The target was a putative addiction module antidote protein from an unclassified Nitrospinota bacterium, possibly a single domain of it. The binding site combined a loop near its N terminus with helical surfaces, where hydrophobic patches lay among charged side chains.

Target sequence: MGRLIPQEESLARLLTGKKRIEAYLNAALEEDDPRAFLAAVRNVIKVKGGFTEISKAAKLNREHLYKSFSAKGNPRFDSLTATLNAIGYKIWIKPDPKTKGRFKPKKVKREKMSA

Starting minibinder, 73 residues: MMTYEELAEEAYELARRAKEESKVASDKEHRFFFKFLSRELEIALKGLKNSEEKREKLENLMEIAREELKAVQ

Backbone model:
Amino acid sequence: MGRLIPQEESLARLLTGKKRIEAYLNAALEEDDPRAFLAAVRNVIKVKGGFTEISKAAKLNREHLYKSFSAKGNPRFDSLTATLNAIGYKIWIKPDPKTKGRFKPKKVKREKMSA
Amino acid sequence: MMTYEELAEEAYELARRAKEESKVASDKEHRFFFKFLSRELEIALKGLKNSEEKREKLENLMEIAREELKAVQ
Repeated sequence: MGRLIPQEESLARLLTGKKRIEAYLNAALEEDDPRAFLAAVRNVIKVKGGFTEISKAAKLNREHLYKSFSAKGNPRFDSLTATLNAIGYKIWIKPDPKTKGRFKPKKVKREKMSA
Repeated sequence: MMTYEELAEEAYELARRAKEESKVASDKEHRFFFKFLSRELEIALKGLKNSEEKREKLENLMEIAREELKAVQ
């Protein structure tokens, strides 16, 4: 029997302390598939007391929480933020130095010479 | 009890094996688990000082890696 999912015991030992969990969640956000982040949140829920305790803290229905972070889930933003708050985290926006976006400032009509 | 050099050598090998497993594991959760574990081992190894806290942190990650890498063989 191969192990397709890490044992919960190993996850519980790995995901100890706020700094380790922060690194884990941020590493999941760096993955190409955004569903990696939902799976990481689900794993943190499991080690921080499970869906019952976290749903109480987040003031969310337990079944709703479970479905939102399932493999095919798509949590509403308010559910996501409430869940993260319950496990001790907030979303914070930072510029990505590797991408500059696709913003093009409007051209000002001071100079029409184009290269 | 392992010397610093023995600890560093094994930690390096465990990180290498975890990184390789992260490329071949059959499911996405195991691939991410090993990728993260490898990254954390490397960070802990590079930050290793003669500090009991840092040594204990590295040893914890090494034990997790030993168990999980054995399970996929």

All structures, and all judgments of whether binding improved, weakened or held, were computed rather than measured. The binder faced the site with helices 2 and 3. Each design was built on and compared with the template, the best sequence up to that point.

## Design 1: L37K and E40T

On binder helix 2, L37 grazed target L14, while E40 lay against target R20 in a salt bridge. With L37K and E40T, predicted affinity fell sharply, and no reliable binding mode emerged. Losing the acid and adding a positive charge near leucine and arginine could both have contributed.

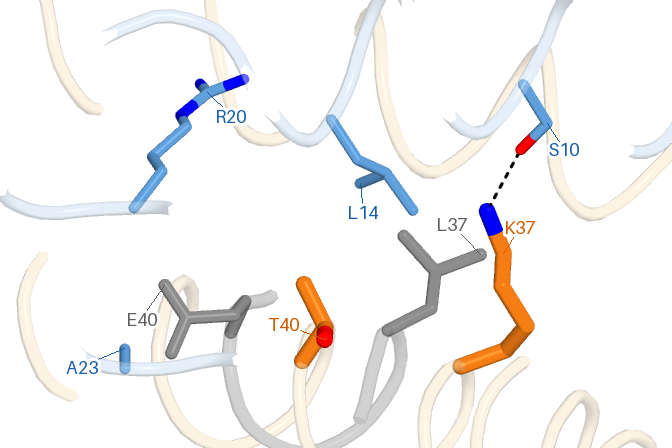
L37K and E40T near target L14 and R20, with old side chains gray, new ones orange and target residues blue. Only one of the repeated predictions is pictured each time, with dashes for its possible hydrogen bonds; the text counts only contacts that most of the models share.

## Design 2: E67D

E67D shortened an acid on binder helix 3 that paired with target R13. It was predicted to be harmless, though no improvement. Aspartate kept the salt bridge, suggesting that the flexible arginine could accommodate either length.

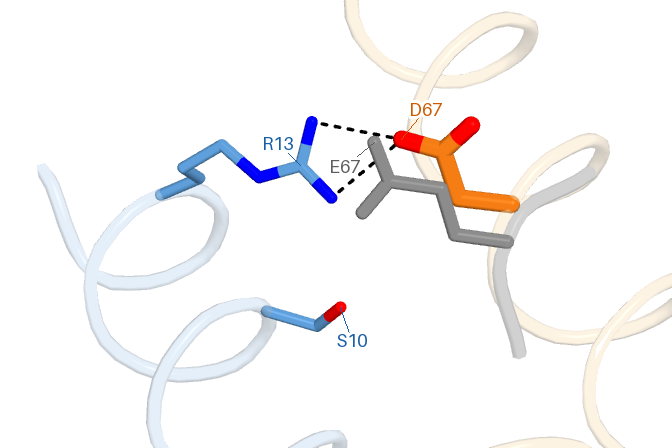
E67D with target S10 and R13.

## Design 3: F36L and E40D

Binder F36 rested on target L14, R20, A23, Y24 and A27, one helical turn from E40 and its bridge to R20. Shrinking both, through F36L and E40D, was predicted to destabilize the complex severely. The docking became uncertain, and the substitutions' separate effects were unresolved.

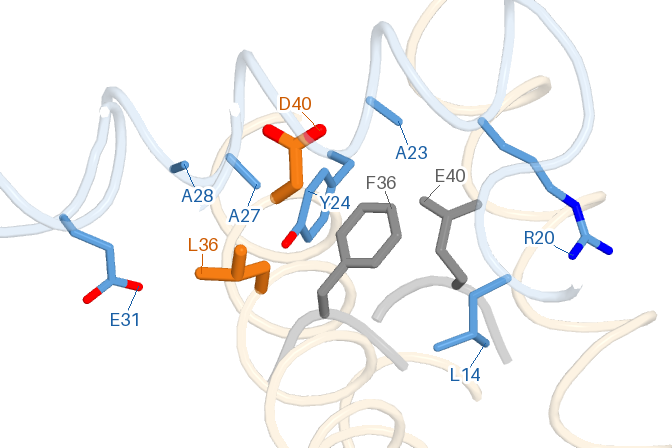
F36L and E40D beside target L14, R20, A23, Y24 and A27.

## Design 4: K35R

K35R exchanged one base for another on helix 2, where lysine formed a salt bridge with target E31. Predicted affinity was essentially unchanged. Arginine made the same bridge, so either positive group apparently served.

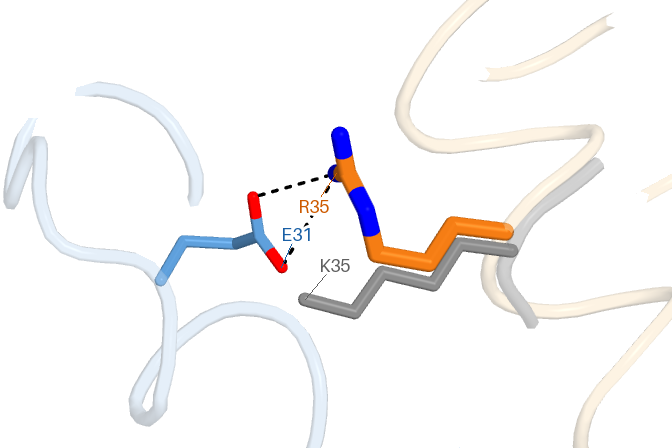
K35R opposite target E31.

## Design 5: F32K

F32K replaced a helix 2 ring that nestled against target Y24, A27, A28 and E31. The predicted effect was strongly negative, leaving no dependable pose. Despite the nearby glutamate, this largely nonpolar patch probably favored a broad aromatic face over a charged chain.

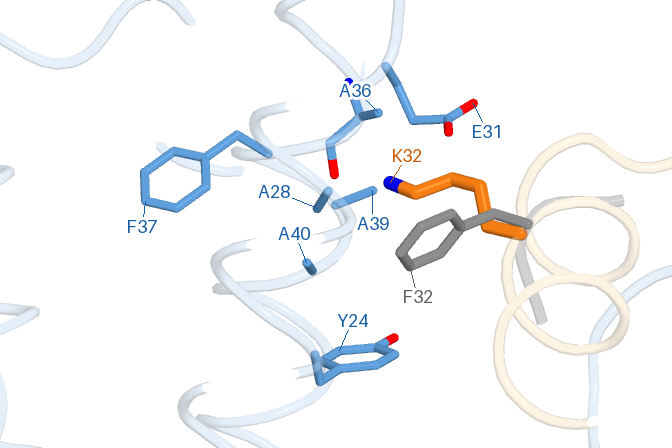
F32K laid onto the template's pose, near target Y24, A28, E31 and A36.

## Design 6: F32R and K35H

F32R replaced the same ring, while K35H altered the binder's partner for target E31. This design was predicted to bind far worse, and its placement was unclear. Arginine plausibly shared lysine's problem, although mostly neutral histidine may also have weakened the charge pairing.

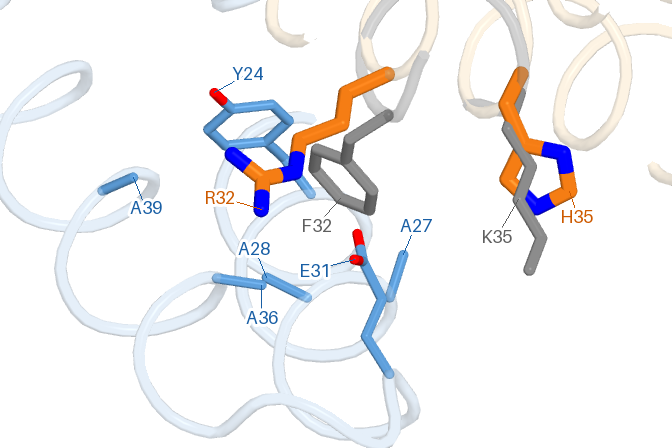
F32R and K35H facing target Y24, A27, A28 and E31.

## Design 7: E29H and E40D

Binder E29, on helix 2, touched target I5 and paired with R42, much as E40 paired with R20. Together, E29H and E40D were predicted to be very harmful. No convincing complex formed in the model, perhaps because both arginine contacts were disturbed at once.

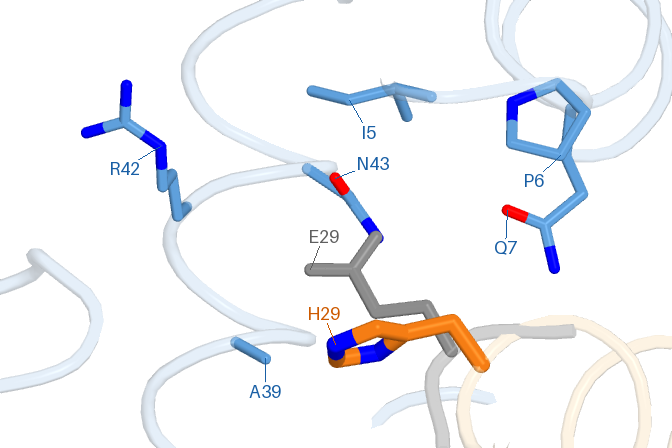
E29H near target I5, A39, R42 and N43.

## Design 8: H30F

Binder H30 leaned from helix 2 onto target loop residues I5 and P6. After H30F, predicted affinity fell, and the pose became unreliable. The loop's exposed backbone may have suited a smaller ring capable of hydrogen bonding.

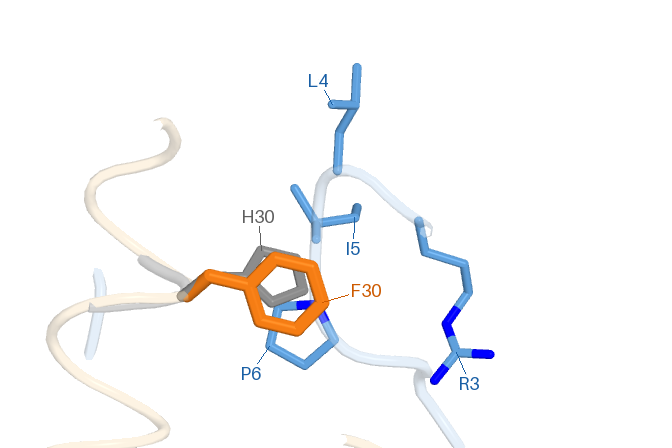
H30F alongside target R3, L4, I5 and P6.

## Design 9: M62V

M62V changed a helix 3 residue with no steady target contact. Predicted affinity rose, and this design became the template. Valine made no lasting contact either, so the interface did not explain the gain; an effect on the binder's own packing was possible.

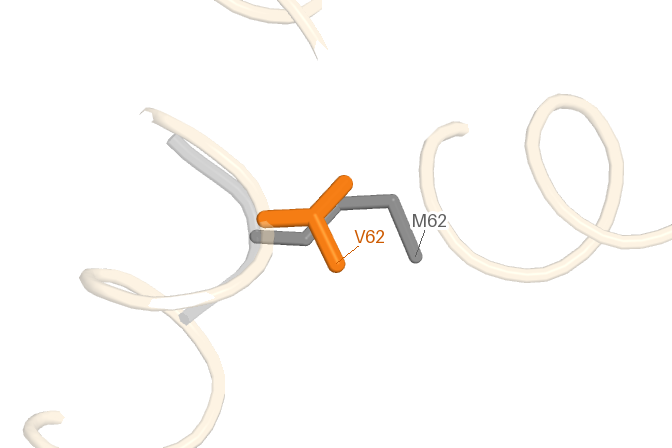
M62V, with no target residue close enough to draw.

## Design 10: F32L and E68K

F32L reduced the ring beside target Y24, and E68K reversed a charge on helix 3, where glutamate touched and hydrogen-bonded to target S10. The predicted effect was heavily negative, without a trustworthy pose. Reduced hydrophobic coverage, a lost hydrogen bond acceptor, or both may have been responsible.

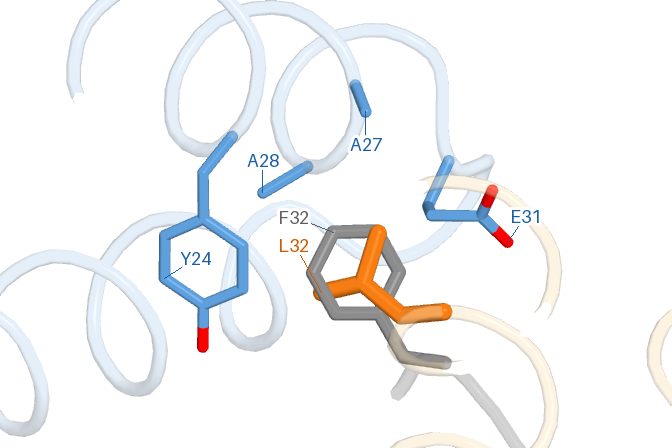
F32L against target Y24, A27, A28 and E31.

## Design 11: F32M and I64L

F32M put a flexible chain in place of that ring, while I64L reshaped a helix 3 residue resting on target R13 and L14. The pair was predicted to destabilize the complex greatly, leaving its arrangement unresolved. Both replacements were hydrophobic, suggesting that shape mattered at one or both positions.

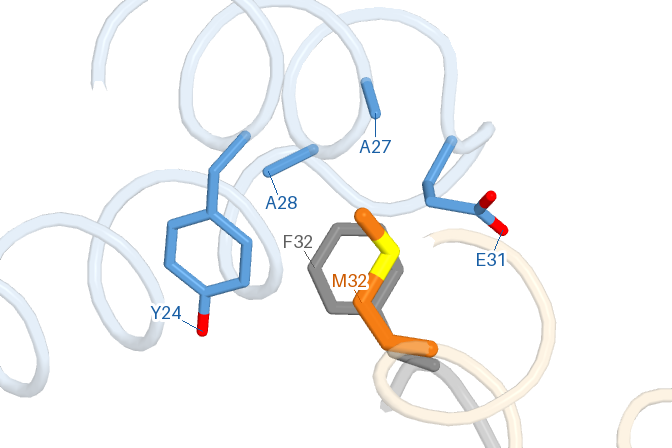
F32M with target Y24, A27, A28 and E31.

## Design 12: F36M

F36M replaced the binder ring spanning target L14, R20, A23, Y24 and A27. The predicted effect was about neutral, so the template stayed. Methionine kept these contacts except A27. Binder E29 gained contacts with target A39 and N43, while binder K28 lost its bridge to target D33. Position 36 apparently did not require an aromatic residue.

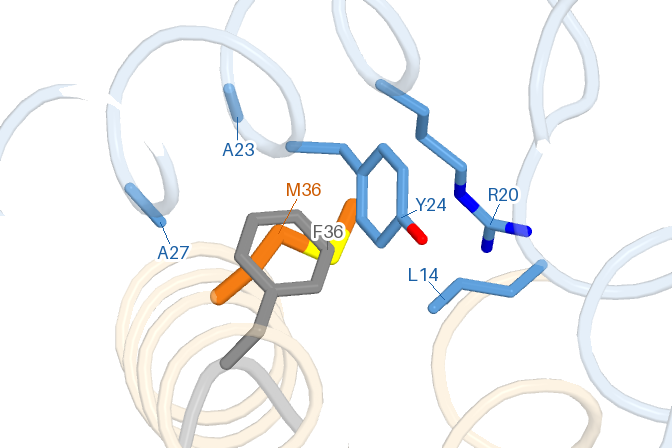
F36M among target L14, R20, A23, Y24 and A27.

## Design 13: F33Q and I64K

Binder F33, on helix 2, covered target S10, L11 and L14, and I64 met target R13 and L14. With F33Q and I64K, predicted affinity fell steeply and no clear binding mode remained. Polar groups probably covered the leucines poorly, and lysine may have repelled R13.

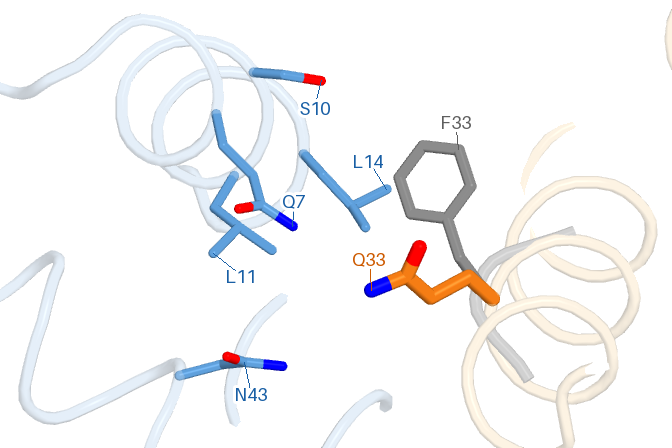
F33Q near target S10, L11 and L14.

## Design 14: H30D and F36H

In this template, binder H30 touched target Q7, and F36 still occupied the patch between target L14 and Y24. The design carrying H30D and F36H was predicted to bind much worse. Its pose was uncertain; histidine may have been too polar for that patch, though aspartate could also have disturbed the loop contact.

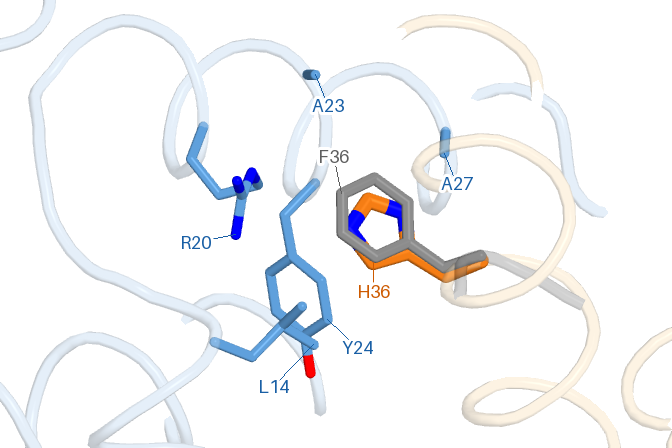
F36H laid onto the template's pose, beside target L14, R20, A23, Y24 and A27.

## Design 15: K28S and F36L

K28S removed a helix 2 lysine that paired with target D33, and F36L trimmed the ring lying between target L14 and Y24. The combination was predicted to be helpful and became the template.

Serine touched target E31, while leucine retained L14, R20 and Y24. Binder E29 gained contacts with target I5 and A39 and a hydrogen bond to N43, although binder K35 and R39 lost their salt bridges. The smaller residues may have let helix 2 settle differently. Leucine's acceptance here cast suspicion on E40D in design 3, though the backgrounds differed.

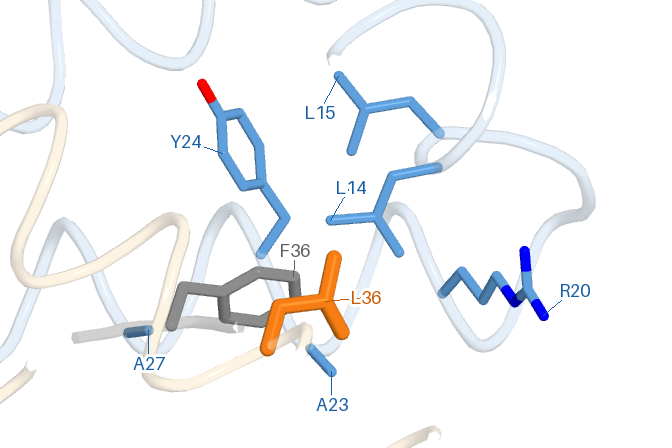
F36L near target L14, R20 and Y24.

## Design 16: L36I and N60E

L36I reshaped the side chain touching target L14, R20 and Y24, and N60E added an acid on helix 3, where asparagine only brushed target R13. Predicted affinity rose, and both were carried forward. Isoleucine contacted L14, A23 and Y24, while glutamate formed a salt bridge with R13. Either the altered fit or the new charge pair could have supplied the gain.

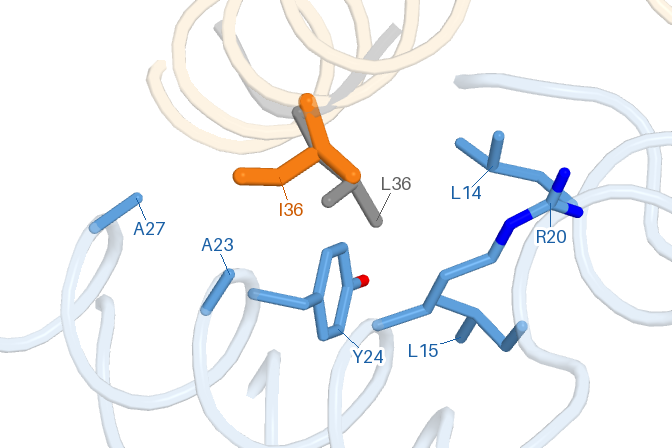
L36I beside target L14, A23 and Y24.

## Design 17: I36F

I36F restored the original ring where isoleucine touched target L14, A23 and Y24. It was predicted to be harmful, and isoleucine stayed. Phenylalanine added contacts with R20 and A27, and the salt bridges of binder K35 and R39 returned. However, binder F33 lost target S10, and binder E68 lost target P6 and a hydrogen bond to the Q7 backbone. In this background, the bulkier ring may have eased the binder away from the loop.

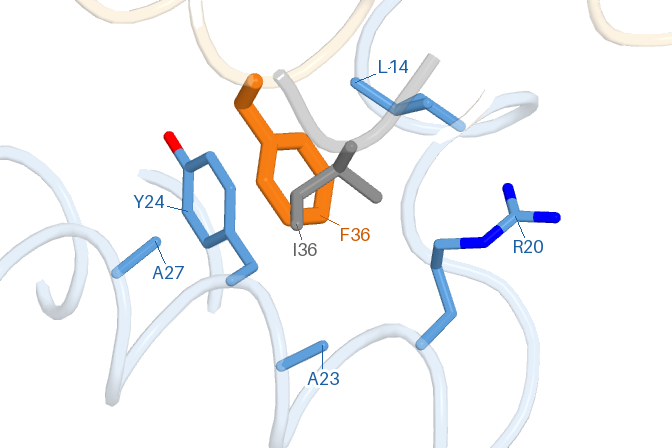
I36F with target L14, R20, A23, Y24 and A27.

## What the predictions favored

Design 16 was the best overall. Relative to the start, it carried K28S, F36I, N60E and M62V and was predicted to bind far better, with a confidently modelled interface.

Final sequence: MMTYEELAEEAYELARRAKEESKVASDSEHRFFFKILSRELEIALKGLKNSEEKREKLEELVEIAREELKAVQ

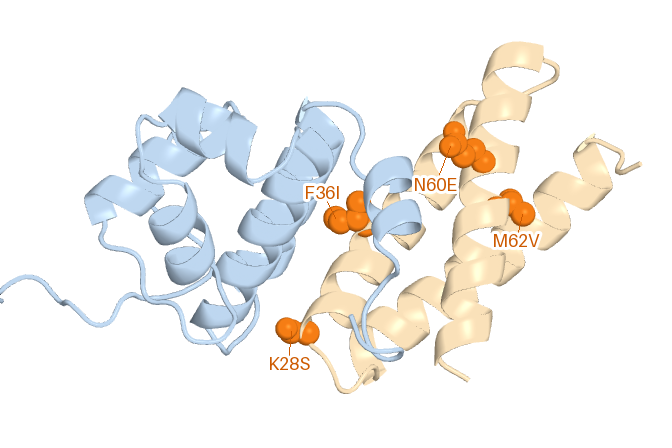
The final complex, with the target pale blue, the binder pale orange and side chains that differ from the start as orange spheres.

The predictions favored a hydrophobic core of binder F32, F33, I36 and I64 covering target L11, L14, Y24 and nearby alanines. Every design replacing F32 fared far worse, although only lysine was tested alone. Position 36 accepted aliphatic residues, and isoleucine outperformed phenylalanine in the final background despite touching less of the target.

Around this core, the favored design placed binder acids opposite target arginines: E29 at R42, E40 at R20, and E60 and E63 at R13. Binder H30 and E68 hydrogen-bonded to the target loop's backbone. Serine at 28 and valine at 62 were also retained, the latter without direct contact.

The predictions argued against charged or polar residues in the core and phenylalanine at 30. They also discouraged shortening or neutralizing E40 and reversing the charge of E68, though those substitutions were only tested alongside others.